Side-chain replacements in a nanobody modelled against the endonuclease RelE

The starting design was a nanobody that sat against a strand surface and an adjacent helix of RelE, the mRNA-degrading toxin of an actinomycete RelBE toxin-antitoxin system. No experiment underlies this account, as all structures and binding outcomes were computed.

Target sequence: MSQAYEVRLASPARRDLRSVPPRIVPAIVEFLYGELARNPKRVGKALERELEGYWSARRGPYRIIYRIDDDQLIVLVVNVDHRADVYRPR

Starting nanobody sequence: EVQLVESGGGLVQPGGSLRLSCVGSGRSSGTLDTGWYRQAPGQEPEFLARINVFGGIYYADSVKGRFTISRDLAKSTVYLQMDYLKPEDTAVYYCNAFDARREEEAWGQGTQVTVSS

Predicted complex (target, then binder):
């Protein structure tokens, strides 16, 4: 039973993590290699139109932007962004 | 492959403004994480600004308040508006984008910006 994806960090995501406060990085990494790796389609949502092919998930105030390769079971994390969801501020 | 072409460089007097453009083309689909860098002779390359896939924007402290990055998705173009230019802004300016499909960075050829009296 193969449920987990291999998570890879693209160069922009690695750069983004260097800008995250060091005390918060472990929580983000735990999410990426835990919940995101196990269920990338459940923990996030597919984006549309100009963002087609990307997915977005939230971990606290951080938004994770990624792609899914179902053939190789790879999740490529492209960005880790610290911005409030302006469409749904709650 | 994504191909990037910069334009908008030139000679400008101190205090002036320029708008650089980075036009993307090629087979990569979707929106790209795109940024601007510059390099002056004898200097290390310097990050200036970037706009990520979701539209998040980040600036280097050295240019915050003077430079503005923006994006026109319909034209596949990312802009760098540069205001209040100083002689120390003289450099070759490069755009860079990440092609997530190929897991590769793409670089433009660069455009010269010269700020001089």

Residues are numbered sequentially along each chain, without an antibody numbering scheme. In CDR1, T31 hydrogen-bonded to target E50 and Y54, while D33 touched target P12 and hydrogen-bonded to target N79. In CDR2, V53 and F54 covered a largely hydrophobic patch that included target L47, L51, Y54 and I65. CDR3 placed F98 on target A10 and P12, and E103 and E105 on target L76 and S11, respectively. Each mutant was compared with the template, the best design up to that point.

The first mutant carried R50L in CDR2, where the arginine had lain against target R15 despite their like charges. Predicted affinity fell sharply. The mutant could not be placed on the target with confidence, so its contacts were unknown. Leucine removed an apparent repulsion, but a short nonpolar side chain may have been a poor match for this charged helix face.

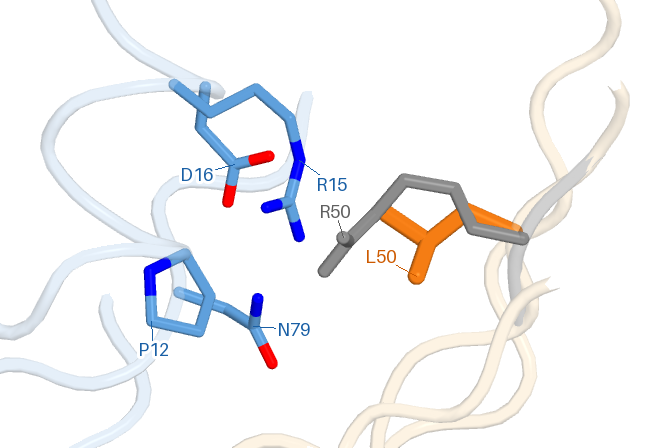
R50L is overlaid on the template's pose near target P12, R15, D16 and N79, with the old side chain gray, the new one orange and target residues blue. Here and below, any dashes link polar atoms that lie close in one sampled model; only those that persist from model to model count as bonds in the text.

The replacement G56F altered a CDR2 glycine that only grazed target D81. Computed binding went down. No reliable pose emerged, although a large aromatic ring would plausibly be hard to accommodate beside an aspartate.

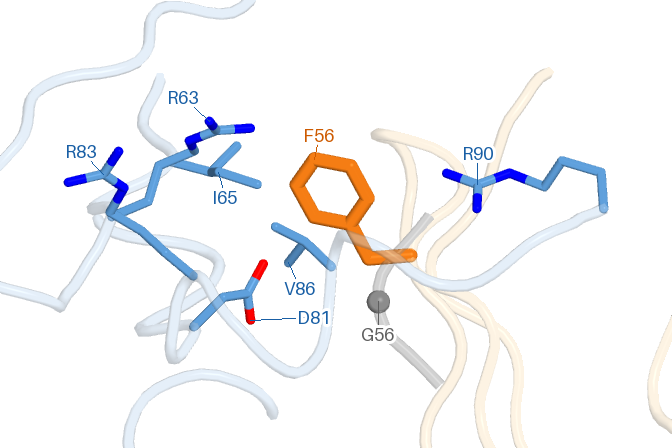
G56F is shown with target R63, I65, D81 and R83.

In CDR3, A100Y replaced an alanine that lightly touched target Y54, R67, L76 and V78. This was predicted to be severely damaging. The binding mode became uncertain, perhaps because the space among those residues could hold a methyl group but not a phenol ring.

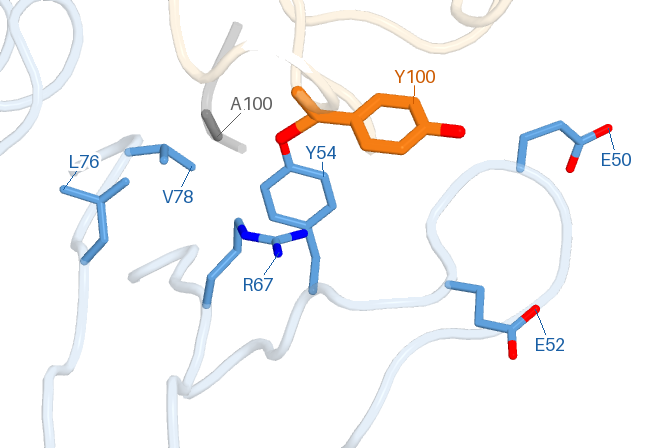
A100Y is shown with target Y54, R67, L76 and V78.

G56S returned to the binder glycine at the edge of target D81. Predicted affinity rose, and this mutant became the template. The serine hydrogen-bonded to the aspartate, which suggested that a small hydroxyl could use a polar partner that neither glycine nor phenylalanine had a side chain to satisfy.

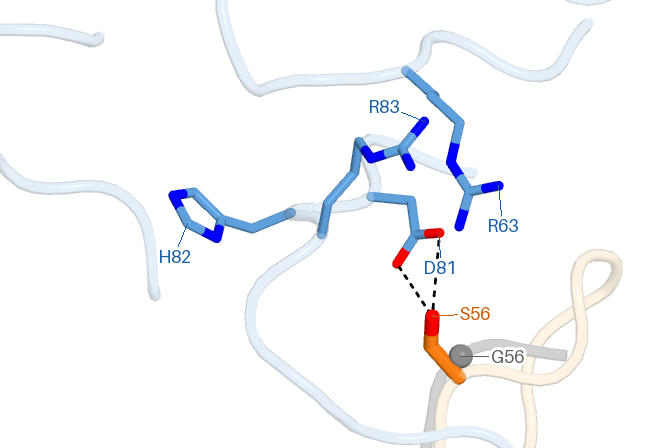
G56S is shown beside target R63, D81, H82 and R83.

F54L changed the CDR2 phenylalanine that rested on target L47, L51, R63 and I65. It was computed to be favorable and was carried forward alongside G56S. The leucine kept target R63 and I65, gave up L47 and L51, and reached D81. Elsewhere, binder R50 traded its contact with target R15 for a salt bridge to target D16. A smaller hydrophobic side chain may have let the loop settle into better polar pairings.

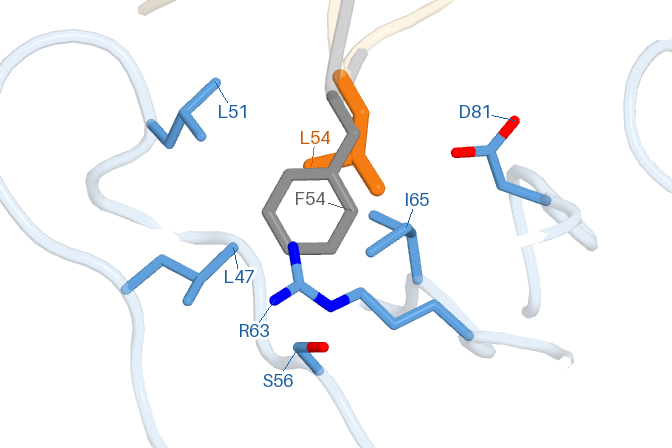
F54L is shown among target L47, L51, R63, I65 and D81.

The neighboring binder valine, replaced in V53L, had packed against target Y54 and I65 and made a backbone hydrogen bond to target N79. Computed binding went down steeply. Leucine retained that bond and the tyrosine contact, but lay against target L51 and V78 instead of I65, and binder T31 lost its backbone bond to target Y54. The site seemed to select for shape as well as hydrophobicity, with the longer side chain disturbing its surroundings.

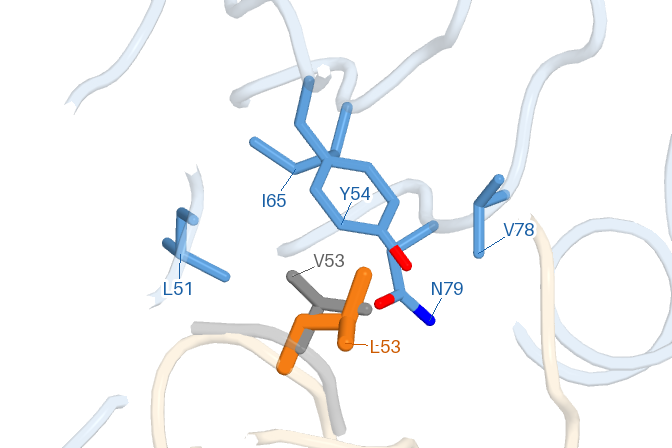
V53L is shown with target L51, Y54, I65, V78 and N79.

A100G removed a binder methyl group that, in this template, rested on target R67. The replacement was computed to be unfavorable. The glycine backbone hydrogen-bonded to target Y54 and R67, and binder R101 bonded to the backbone of target E52. However, binder T31 lost its hold on target L51 and Y54, and binder V53 also left that tyrosine. The new bonds apparently did not make up for the loosened packing.

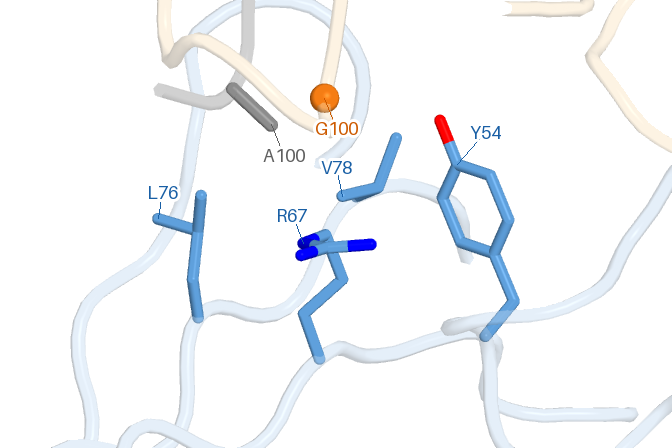
A100G is shown with target Y54, R67, L76 and V78.

One mutant combined L32M, S56P and Y58L. Binder L32 had brushed target Y54, binder S56 had hydrogen-bonded to target D81 and R88, and binder Y58 had been in marginal contact with D81. Together the replacements were predicted to be highly damaging. No dependable pose was obtained. Proline would remove the serine hydroxyl and restrict the backbone, but its effect could not be separated from those of the other changes.

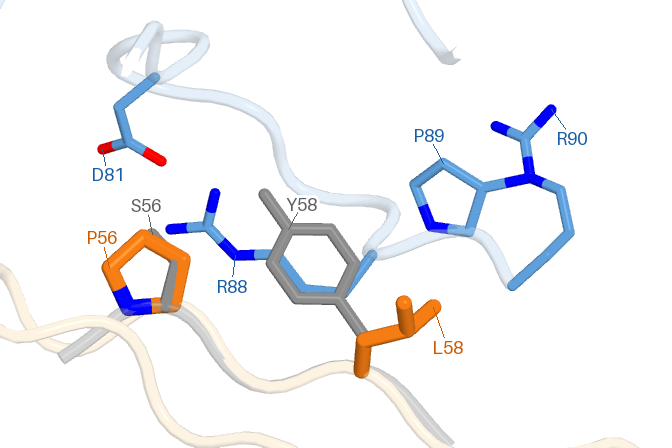
Y58L and S56P are overlaid on the template's pose near target D81, R88, P89 and R90.

F98V exchanged the CDR3 ring that lay across target A10, P12 and L76. A large fall in predicted affinity followed. Valine reached only P12, while binder R50 lost its salt bridge to target D16 and binder L54 parted from target D81. The short side chain probably could not span this nonpolar surface, and the disturbance appeared to spread to CDR2.

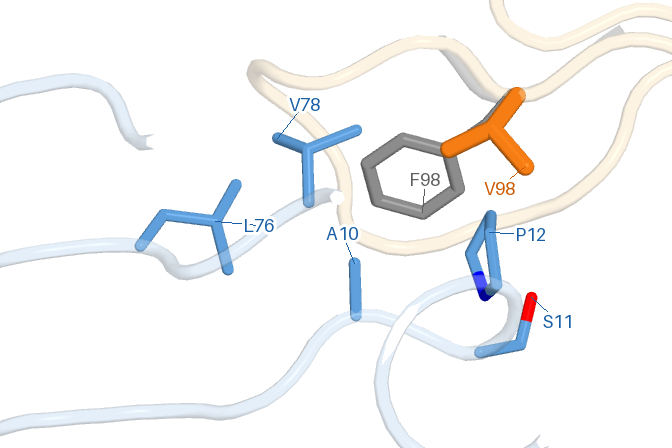
F98V is shown with target A10, S11, P12, L76 and V78.

F98Y added a hydroxyl to the same binder ring over target A10, P12 and L76. It was predicted to be tolerated, with no clear gain, and the template kept phenylalanine. Tyrosine still covered A10 and P12, though not L76. Taken with the valine result, this pointed to an aromatic ring across A10 and P12 as the important feature.

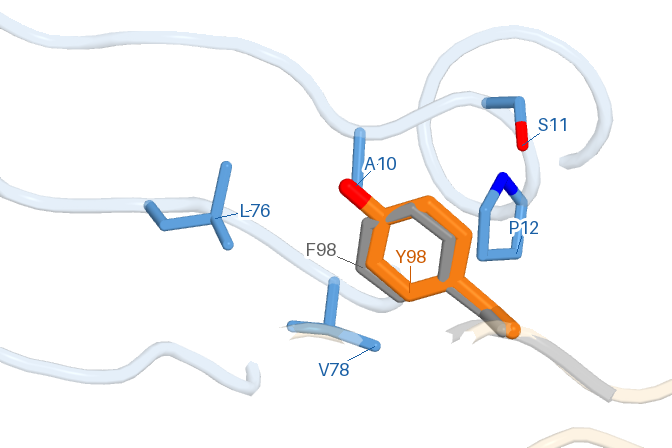
F98Y is shown against target A10, S11, P12, L76 and V78.

L32N, N52L and L54R were introduced together. In the template, binder L32 skimmed target Y54, binder N52 touched target N79 and hydrogen-bonded to D81, and binder L54 lay on target R63, I65 and D81. Computed binding dropped a long way. The complex could not be modelled confidently. Losing the asparagine's hydrogen bond and bringing a positive charge toward target R63 were both plausible costs, but neither was tested alone.

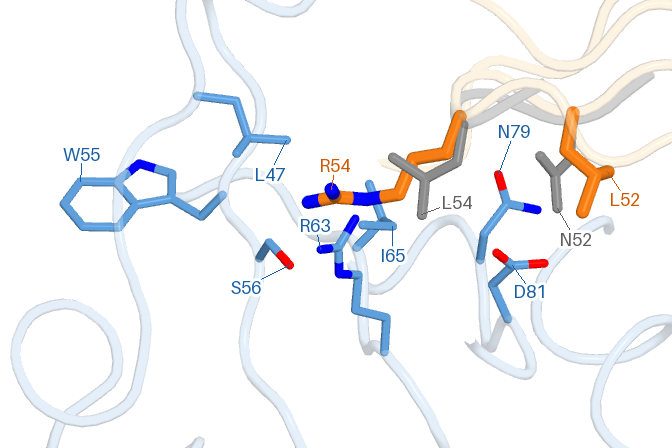
L54R and N52L are overlaid on the template's pose among target L47, R63, I65, N79 and D81.

S56F replaced the binder serine that hydrogen-bonded to target D81 and R88. This was computed to be strongly unfavorable. The ring packed against target R63, D81, V86 and Y87, and binder L54 and A100 also gained contacts. Yet the serine's bonds were gone, binder V53 lost target I65 and its backbone bond to N79, and binder T31 lost a bond to target E50. Making room for the ring seemed to displace better-fitting contacts, in keeping with the earlier phenylalanine here.

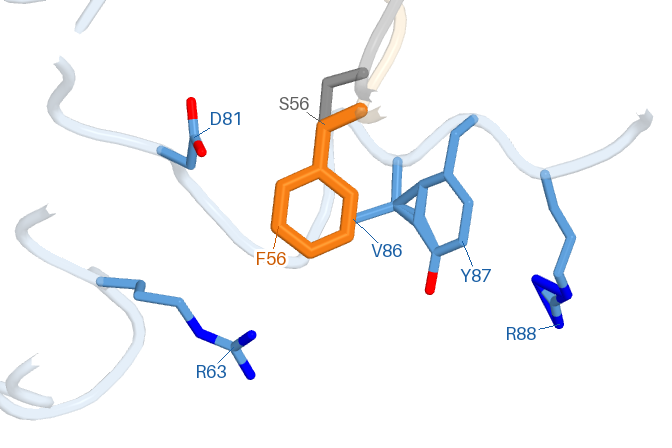
S56F is shown with target R63, D81, V86, Y87 and R88.

With L54M, methionine took the place of the binder leucine on target R63, I65 and D81. Predicted affinity was essentially unchanged, and leucine was retained. Methionine kept R63 and I65 and touched target L51 instead of D81, suggesting that either aliphatic side chain could serve.

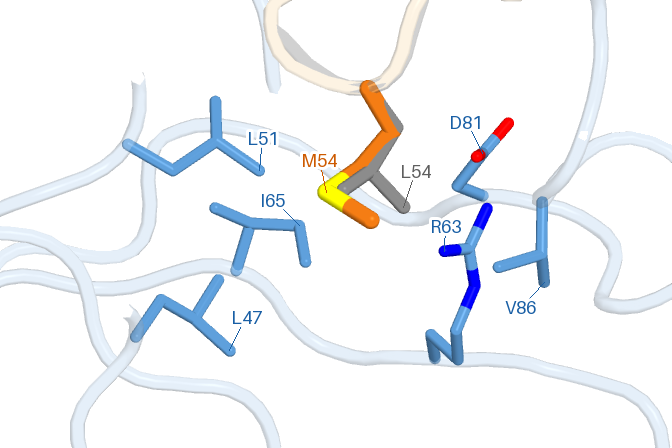
L54M is shown among target L47, L51, R63, I65 and D81.

Another mutant brought together N52R, I57T and A100G. Binder N52 had contacted target N79 and D81, binder I57 had grazed target R88, and binder A100 had rested on target R67. The combination was predicted to be advantageous and became the template. The pose shifted, and binder R52 formed salt bridges with target D16 and D81 while still touching N79. Binder T57 made no stable contact, and G100 only brushed target R67 and L76. Binder T31 lost contacts with target E50, L51 and Y54, but binder L32 settled onto the latter two, and binder R50 returned to target R15. An arginine between two carboxylates was an attractive explanation, though it was not isolated. A100G had lowered computed binding on its own, so it was either outweighed or better suited to the new pose.

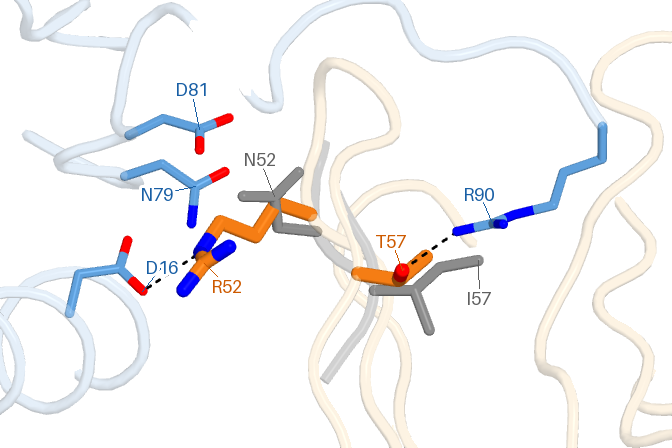
N52R and I57T are shown with target D16, N79, D81 and R90.

R50G removed the binder side chain that again lay against target R15. Predicted affinity fell. Glycine made no lasting contact with the target. As with leucine, relieving the like-charge pairing brought no benefit, which implied that the arginine's reach and packing were worth more than any repulsion cost.

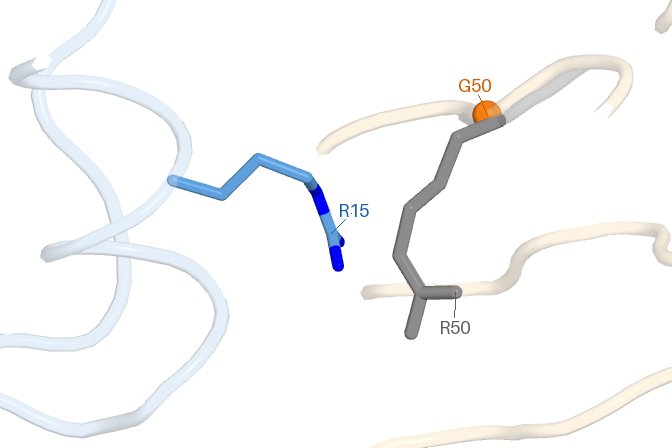
R50G is shown beside target R15.

R101S shortened a CDR3 arginine that only glanced off target R67. Computed binding stayed about level, and the replacement was not adopted. Serine made similarly faint contact, and although binder R50 lost its packing on target R15, position 101 itself appeared peripheral.

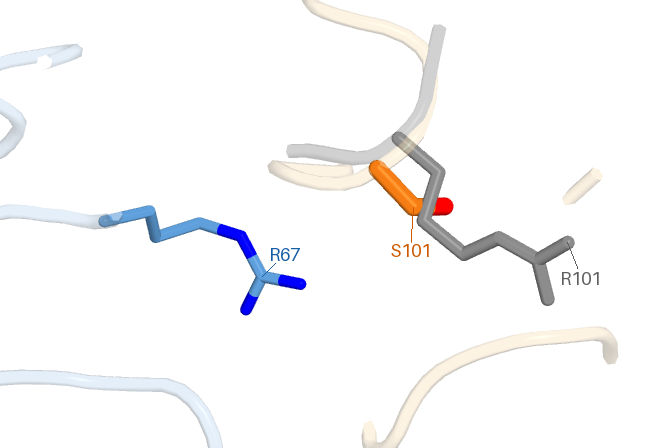
R101S is shown beside target R67.

The best design overall therefore carried N52R, F54L, G56S, I57T and A100G. Its predicted affinity was far above that of the starting design, and its interface was modelled with confidence.

Final nanobody sequence: EVQLVESGGGLVQPGGSLRLSCVGSGRSSGTLDTGWYRQAPGQEPEFLARIRVLGSTYYADSVKGRFTISRDLAKSTVYLQMDYLKPEDTAVYYCNAFDGRREEEAWGQGTQVTVSS

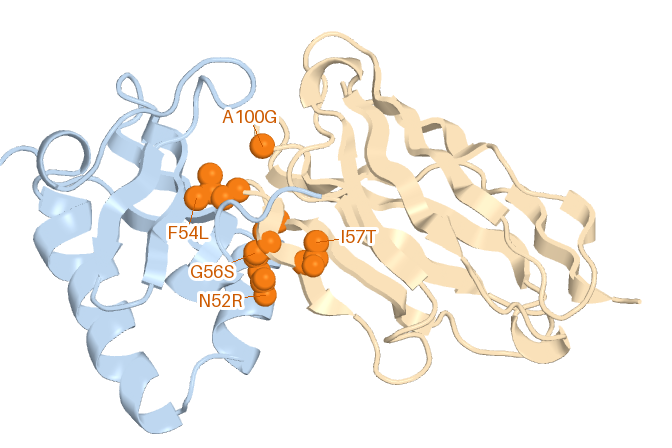
The final complex is shown with the target pale blue, the binder pale orange and the side chains that differ from the start as orange spheres.

In sum, the predictions favored closely fitted hydrophobic contacts bordered by complementary polar groups. On the binder, this meant valine at 53 against target Y54 and I65, leucine or methionine at 54 near I65, and an aromatic ring at 98 over target A10 and P12. Target D81 was best met by a small hydrogen-bonding serine at 56. The best design also set arginine at 52 between target D16 and D81, although that benefit was computed only in combination. Its remaining support, never probed residue by residue, included binder L32 on target L51 and Y54, and salt bridges from binder D33 and E105 to target R15 and from binder E103 to target R8. The predictions argued against aromatic bulk at binder positions 56 and 100, a longer side chain at 53, a short one at 98, and removing the arginine at 50 merely because it faced another positive charge.